# Substitutions in a minibinder against a Bacteroidales PIN domain-containing protein

The target was a PIN domain-containing protein from Bacteroidales.

Target sequence: MEIIVNDTNIFIDLHSIGLLDCLCELPYEIRTVDFVMAEISEPRQRGEMERLAAAGKIKVESFTPEELMEIVDEHSAVSGNLSIPDCSVCYYARKHGITLLTGDRQLRKYAEAEKLTVRGILFVFDELVAYSVVSSEVAAAKLKELYSINVRLPKSEIQRRIDLWDKAE

Starting binder sequence: QPPMTPAQVAEFKRRFRRRAAFWVEFKKGGGLAKRNARALGGILVKLLAAFSRRASRADYLEVRRVLEDARRQ

Predicted complex (target, then binder):
């Protein structure tokens, strides 16, 4: 079973389109860090995240005092616009040699420069279809919904998937 | 856990003061700075708790005052 560590934006986006439970049906161990959990303040989103953590479907990791200082030091040294929570997720992914799941362009750029494997929300959609967690029709509809609320996503890659999945009927 | 040496205490105090100053600056901002303020505040509380288990009462109170002063700003 492959292990993936997620940042805040992935959870929020999936929750907004009703796919958060579907993420947890993939054959991955889904991890995150307490800094990410702390960023999820909207009561419904937090309640759902806490439910999934209590059910053991998302593992929430914490850091030792020594690790916390390393994360802060890395944040202080990083050029660019990364937050301390971003640095914590990157630190965790690097330390454990696992894939980072993020929708943040700045974090992706930094993590790829650190030679980490980075995946975005379109990878999640591709996997949900590939493992038949959702049908192609549902995936296309949900991707259209996501794009309507997050226009920063790569338009051509979104349209290609919608076209493919609308025809796979 | 073993008590901290005087050198370890001095280094901890120096790093803690630097991070508390950053925390004050983050609280003045919005957006990304606000996220950093929340994160750093939580870190400082955890560090003070860990320090209290390895330091004298006098050293603990000194560092706790740094945290309280930063919180008020």
């Amino acid at each position: 079973m492959e292990i993936i560590v997620n940042d805040t934006n992935i959870f929020i986006d999936l929750h907004s389109i009703g796919l958060l439970d579907c993420l947890c049906e993939l054959p991955y161990e889904i991890r995150t860090v307490d800094f990410v959990m702390a960023e999820i303040s909207e009561p419904r989103q937090r309640g759902e995240m806490e439910r999934l953590a209590a059910a053991g479907k998302i593992k929430v990791e914490s850091f030792t005092p020594e690790e916390l200082m390393e994360i802060v030091d890395e944040h202080s040294a990083v050029s660019g616009n990364l937050s301390i929570p971003d640095c914590s997720v990157c630190y965790y992914a690097r330390k454990h040699g696992i894939t980072l799941l993020t929708g943040d362009r700045q974090l992706r750029k930094y993590a790829e420069a650190e030679k980490l494997t980075v995946r975005g929300i379109l990878f999640v959609f591709d996997e949900l279809v590939a493992y038949s967690v959702v049908s192609s029709e549902v995936a296309a509809a949900k991707l259209k919904e996501l794009y309507s609320i997050n226009v920063r996503l790569p338009k051509s890659e979104i349209q290609r998937r919608i076209d493919l999945w609308d025809k796979a009927e | 856990q073993p008590p901290m040496t005087p050198a370890q205490v001095a280094e901890f105090k120096r790093r803690f003061r630097r991070r508390a100053a950053f925390w004050v600056e983050f609280k003045k901002g919005g957006g990304l700075a606000k996220r950093n303020a929340r994160a750093l505040g939580g870190i400082l509380v955890k560090l003070l708790a860990a320090f209290s288990r390895r330091a004298s009462r006098a050293d603990y109170l000194e560092v706790r005052r740094v945290l309280e002063d930063a919180r008020r700003q």

All structures were predicted and all outcomes came from comparing computed interface scores; nothing was measured.

## I43V

The I43V mutant scored above the starting design and became the current lead. In binder helix 2, Ile43 had rested against target Phe35, Leu68 and Val72, and valine kept the same partners. Being one carbon smaller, it may have fitted this hydrophobic patch more comfortably, although the contacts alone did not explain the gain.

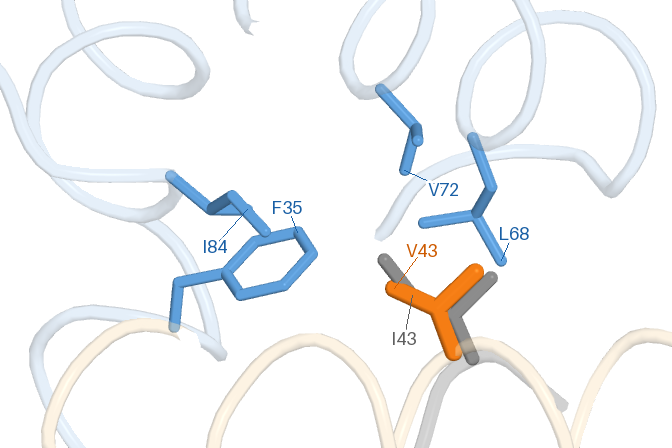
I43V, with the old side chain in gray, the new one in orange and target Phe35, Leu68, Val72 and Ile84 in blue. Throughout, dashed lines are the polar contacts of just the one model drawn; the text counts only contacts that most of the models share.

## R35L+L47Y

R35L+L47Y scored far below the current lead and was dropped. In helix 2, binder Arg35 had formed a salt bridge with target Glu39 and a hydrogen bond with target Ser83, while binder Leu47 lay against target Pro65 and Met69. The mutant could not be placed reliably on the target. Lost polar pairing at position 35 or crowding by the tyrosine could each have been responsible.

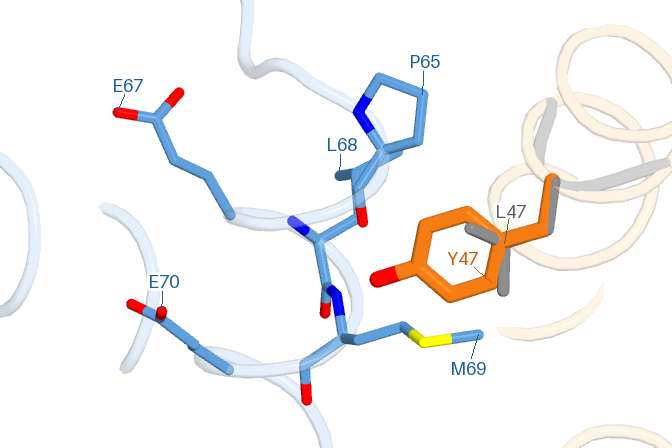
L47Y overlaid on the earlier design's pose, with target Pro65, Glu67, Leu68, Met69 and Glu70.

## K46R

K46R left the score about level and was not retained. Like lysine, arginine at this helix 2 position formed a salt bridge with target Asp34 and leaned on target Leu68. Either long, positive side chain appeared to serve.

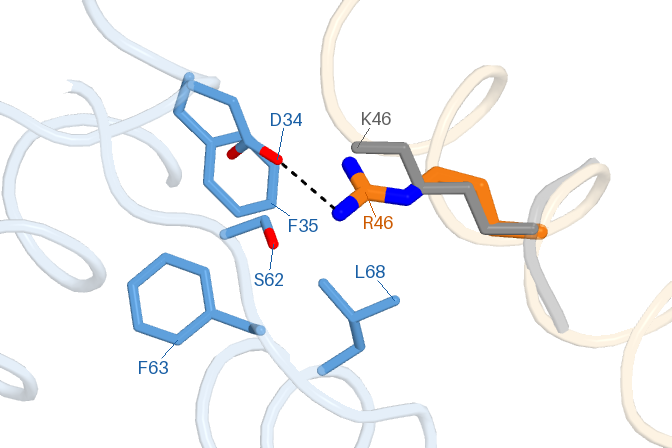
K46R with target Asp34, Phe35, Ser62, Phe63 and Leu68.

## F26I+L47M

The F26I+L47M mutant was far inferior by the score and was set aside. Binder Phe26, in helix 1, had only grazed target His75, whereas binder Leu47 had sat against target Pro65 and Met69. No dependable binding mode emerged, and the two effects could not be separated.

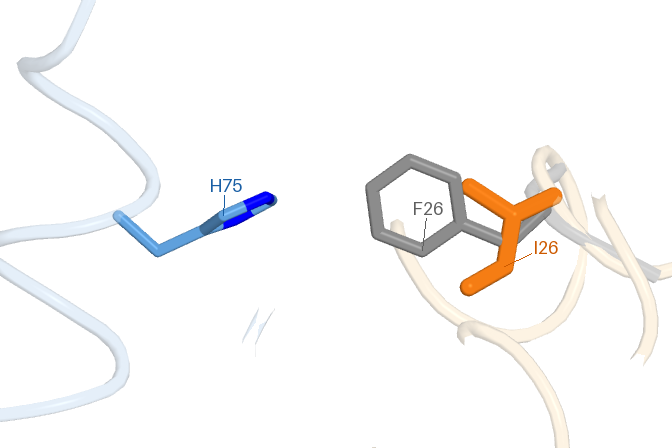
F26I overlaid on the earlier design's pose, with target His75.

## F26Q+R38L

F26Q+R38L was superior by the score, and both substitutions were carried forward. Binder Gln26 made no stable target contact. In helix 2, Leu38 packed against target Glu39, where the arginine had lacked a steady partner.

Elsewhere, binder Phe22 came to rest on target His75 and binder Leu40 on target Ile84, while binder Asn36 lost its hydrogen bond to target His75. The added packing may have outweighed that loss, but neither substitution could be credited alone.

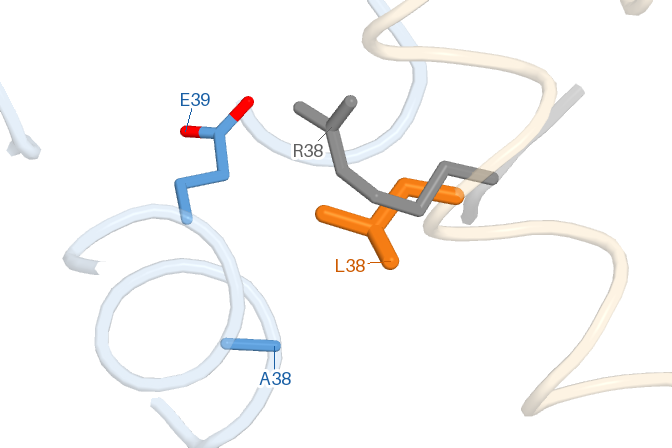
R38L with target Ala38 and Glu39.

## L40R

With L40R, the score fell far below that of the current lead, which was kept. Binder Leu40, in helix 2, had contacted target Ile84, and the mutant's placement was uncertain. A long, charged side chain was probably ill suited to this nonpolar contact.

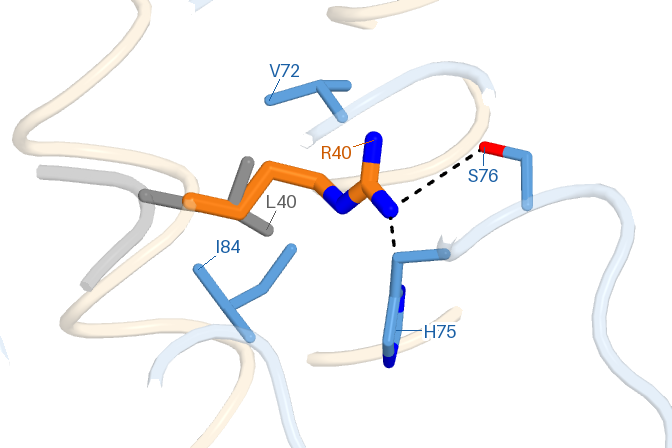
L40R with target Val72, His75, Ser76 and Ile84.

## N36I

N36I was inferior by a wide margin in the score and was discarded. Binder Asn36, in helix 2, had packed against target Ile84 and hydrogen-bonded to its backbone. No reliable complex was predicted for the mutant. An isoleucine side chain cannot make that bond, which plausibly left a target backbone group without a partner.

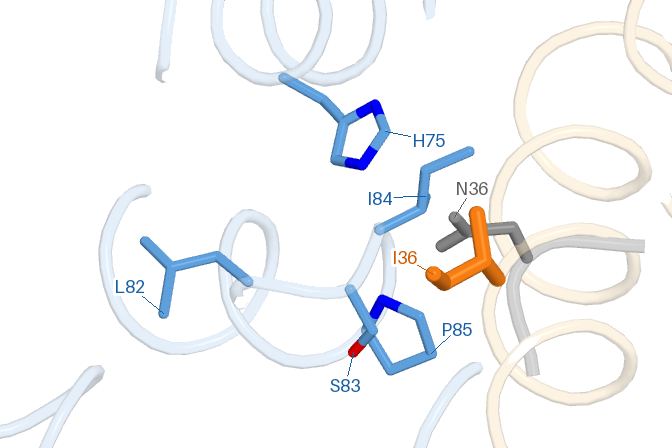
N36I overlaid on the earlier design's pose, with target His75, Leu82, Ser83, Ile84 and Pro85.

## R19Y

The R19Y mutant scored above the current lead and replaced it. In helix 1, binder Arg19 had touched target Val72 and formed a salt bridge with target Asp73. Tyrosine lay across target Met69, Val72 and Asp73, hydrogen-bonding to Asp73 and to the Met69 backbone.

Binder Arg18 also gained a salt bridge with target Asp73, and binder Leu47 reached target Leu68. The ring thus seemed to broaden the packing while a neighbor took over the charge pairing.

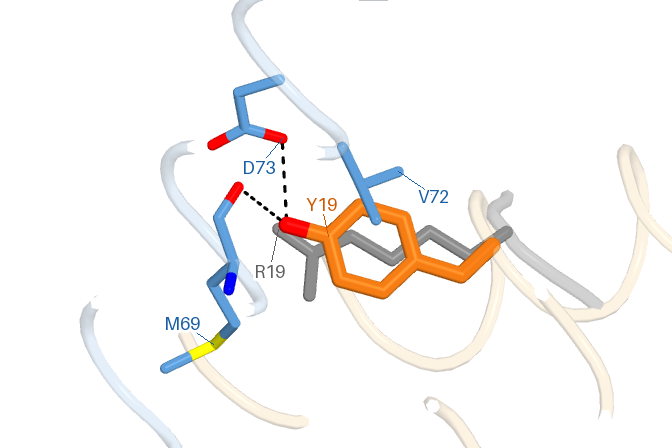
R19Y with target Met69, Val72 and Asp73.

## Y19K+A50M

Y19K+A50M scored far below the current lead and was not adopted. Binder Lys19 contacted target Met69 and Val72 and paired with the charge of target Asp73, but lacked the tyrosine's hydrogen bonds. In helix 2, Met50 met target Pro65 as alanine had. The contacts pointed to loss of the tyrosine, though a cost from the larger methionine could not be excluded.

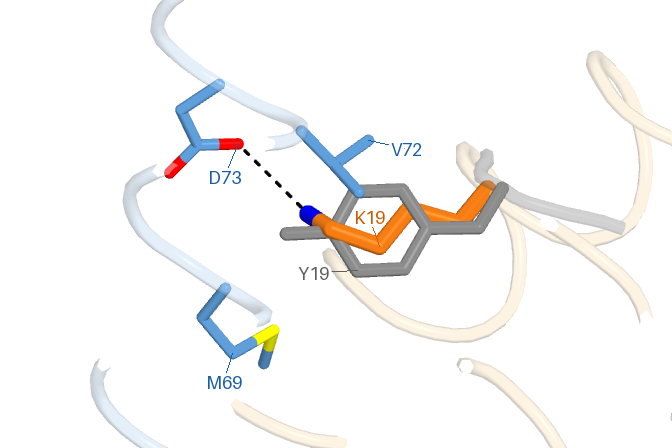
Y19K with target Met69, Val72 and Asp73.

## K46R in the Tyr19 background

Introduced into the current lead, K46R again made no appreciable difference to the score, and lysine stayed. Both side chains formed the salt bridge to target Asp34 and touched target Leu68, consistent with interchangeable roles.

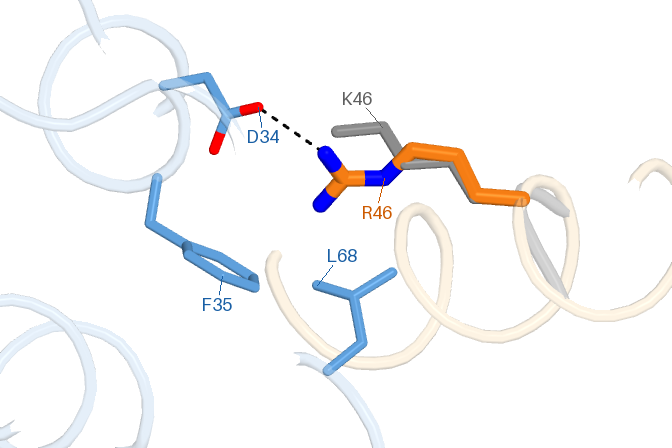
K46R with target Asp34, Phe35 and Leu68.

## R54S

The R54S mutant scored on a par with the current lead and was not kept. Neither side chain at this helix 2 position engaged the target steadily, which probably explained why removing the charge mattered little.

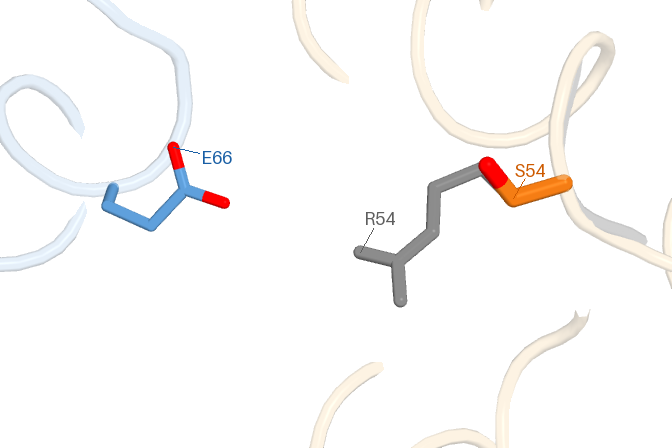
R54S with target Glu66.

## A50P

After A50P the score was essentially unchanged, so alanine remained. Binder Pro50 preserved the contact with target Pro65. Proline often disrupts helices, but no penalty was apparent at this point in helix 2.

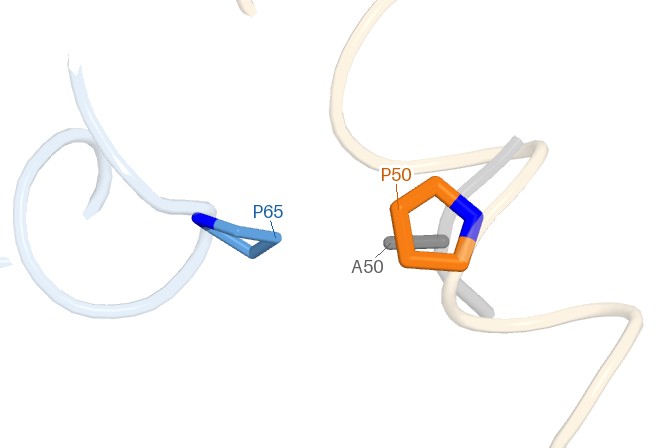
A50P with target Pro65.

## R14A+L32A

R14A+L32A roughly matched the current lead and was not carried forward. Binder position 14, in helix 1, had no lasting target contact before or after. In helix 2, Leu32 had covered target loop residues Asn81, Leu82 and Ser83, whereas alanine only brushed Asn81 and Ser83. This loop packing therefore seemed to contribute little.

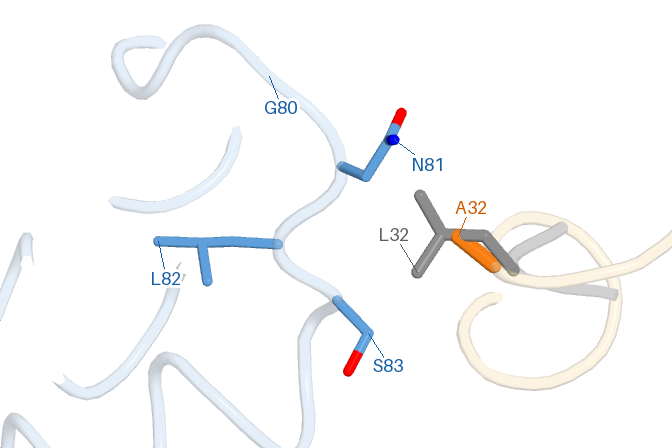
L32A with target Gly80, Asn81, Leu82 and Ser83.

## L40Y

By the score, L40Y was far inferior, and leucine was retained. Tyrosine still contacted target Val72 and Ile84, as leucine did in the current lead. However, binder Tyr19 lost its hydrogen bond to the target Met69 backbone, and binder Asn36 no longer packed against target Ile84. The bulkier ring may have pushed other parts of the interface out of position.

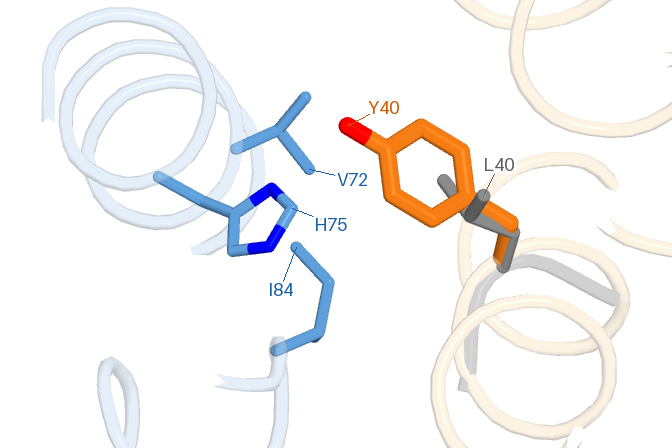
L40Y with target Val72, His75 and Ile84.

## L40D

The L40D mutant scored far below the current lead and was dropped. Binder Leu40 had spanned target Val72 and Ile84, but with aspartate no trustworthy arrangement was found. Burying a carboxylate against nonpolar groups is costly. Together with the arginine and tyrosine mutants, this suggested a site needing both hydrophobicity and moderate size.

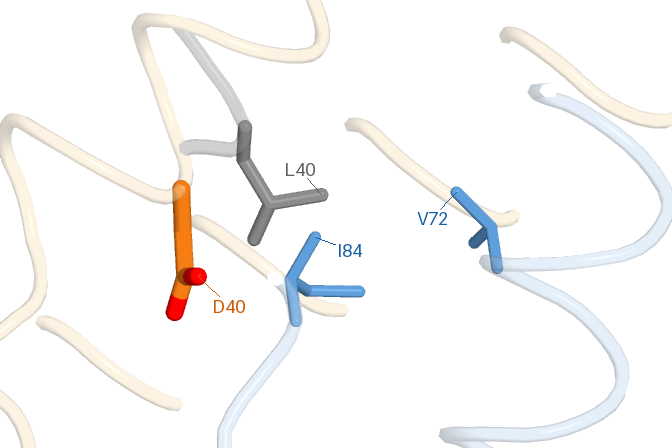
L40D with target Val72 and Ile84.

## L32K

L32K scored about the same as the current lead and was not adopted. Binder Lys32 kept the contacts with target Asn81, Leu82 and Ser83 and added a hydrogen bond to Asn81. As with alanine, the position appeared tolerant, and competition from water may have limited the value of the new bond.

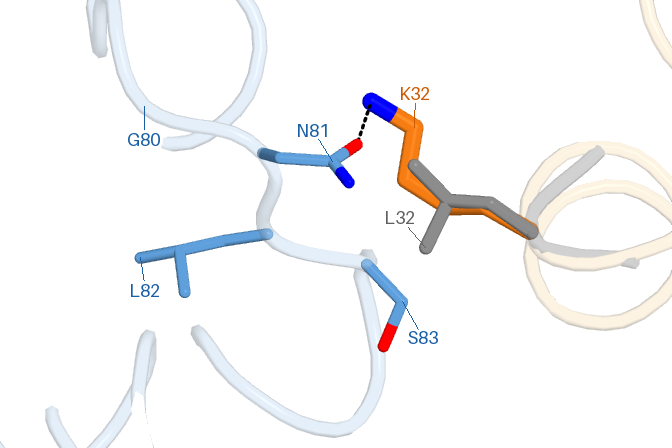
L32K with target Gly80, Asn81, Leu82 and Ser83.

## R15A

R15A was about neutral by the score, leaving the current lead in place. In helix 1, binder Arg15 had lain against target Met69 and formed a salt bridge with target Asp73, whereas alanine scarcely reached Met69. Binder Arg18 and Tyr19 also engaged target Asp73 in the current lead, perhaps making Arg15 redundant.

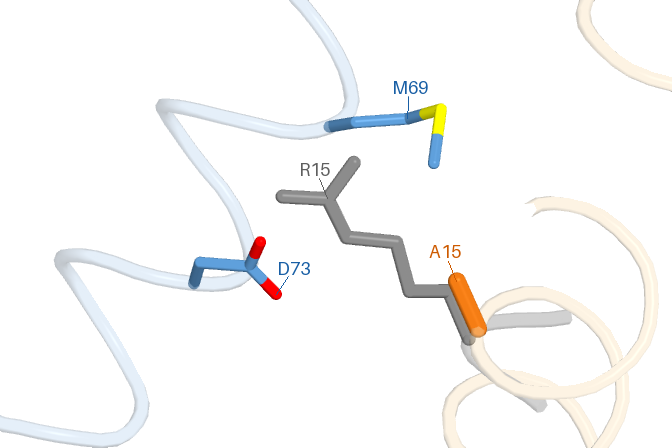
R15A with target Met69 and Asp73.

## Final design: R19Y+F26Q+R38L+I43V

The best design carried R19Y+F26Q+R38L+I43V. It scored far above the starting design, and its interface was predicted with confidence.

Final binder sequence: QPPMTPAQVAEFKRRFRRYAAFWVEQKKGGGLAKRNALALGGVLVKLLAAFSRRASRADYLEVRRVLEDARRQ

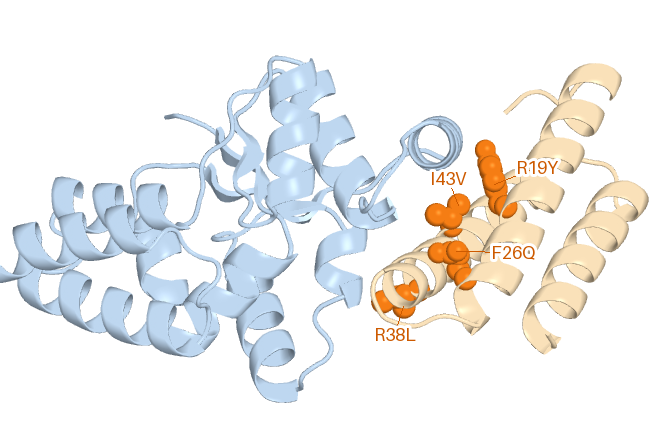
The final complex, with the target in pale blue, the binder in pale orange and side chains that differ from the start as orange spheres.

## What the predictions favored

The predictions favored compact aliphatic side chains where helix 2 met the target's hydrophobic surface. Binder Val43 was preferred to isoleucine against target Phe35, Leu68 and Val72, and binder Leu40 suited target Val72 and Ile84. Binder Ala39 and Leu47 extended this packing, although the former was never varied and the latter changed only in double mutants. Binder Leu38, beside target Glu39, was favored jointly with binder Gln26.

Around this core, the preferred residues combined packing with hydrogen bonds to the target backbone: binder Tyr19 at target Met69, and binder Asn36 at target Ile84. Positive side chains met the acidic residues, with binder Arg35 at target Glu39 and Asp86, binder Arg18 at target Asp73, and either lysine or arginine at binder position 46 beside target Asp34. Binder positions 14, 15, 32 and 54 tolerated the substitutions tried.

The clearest changes to avoid were charge or aromatic bulk at binder position 40 and isoleucine in place of binder Asn36. Replacing binder Tyr19, Arg35 or Leu47 also accompanied large predicted losses, though only alongside a second substitution.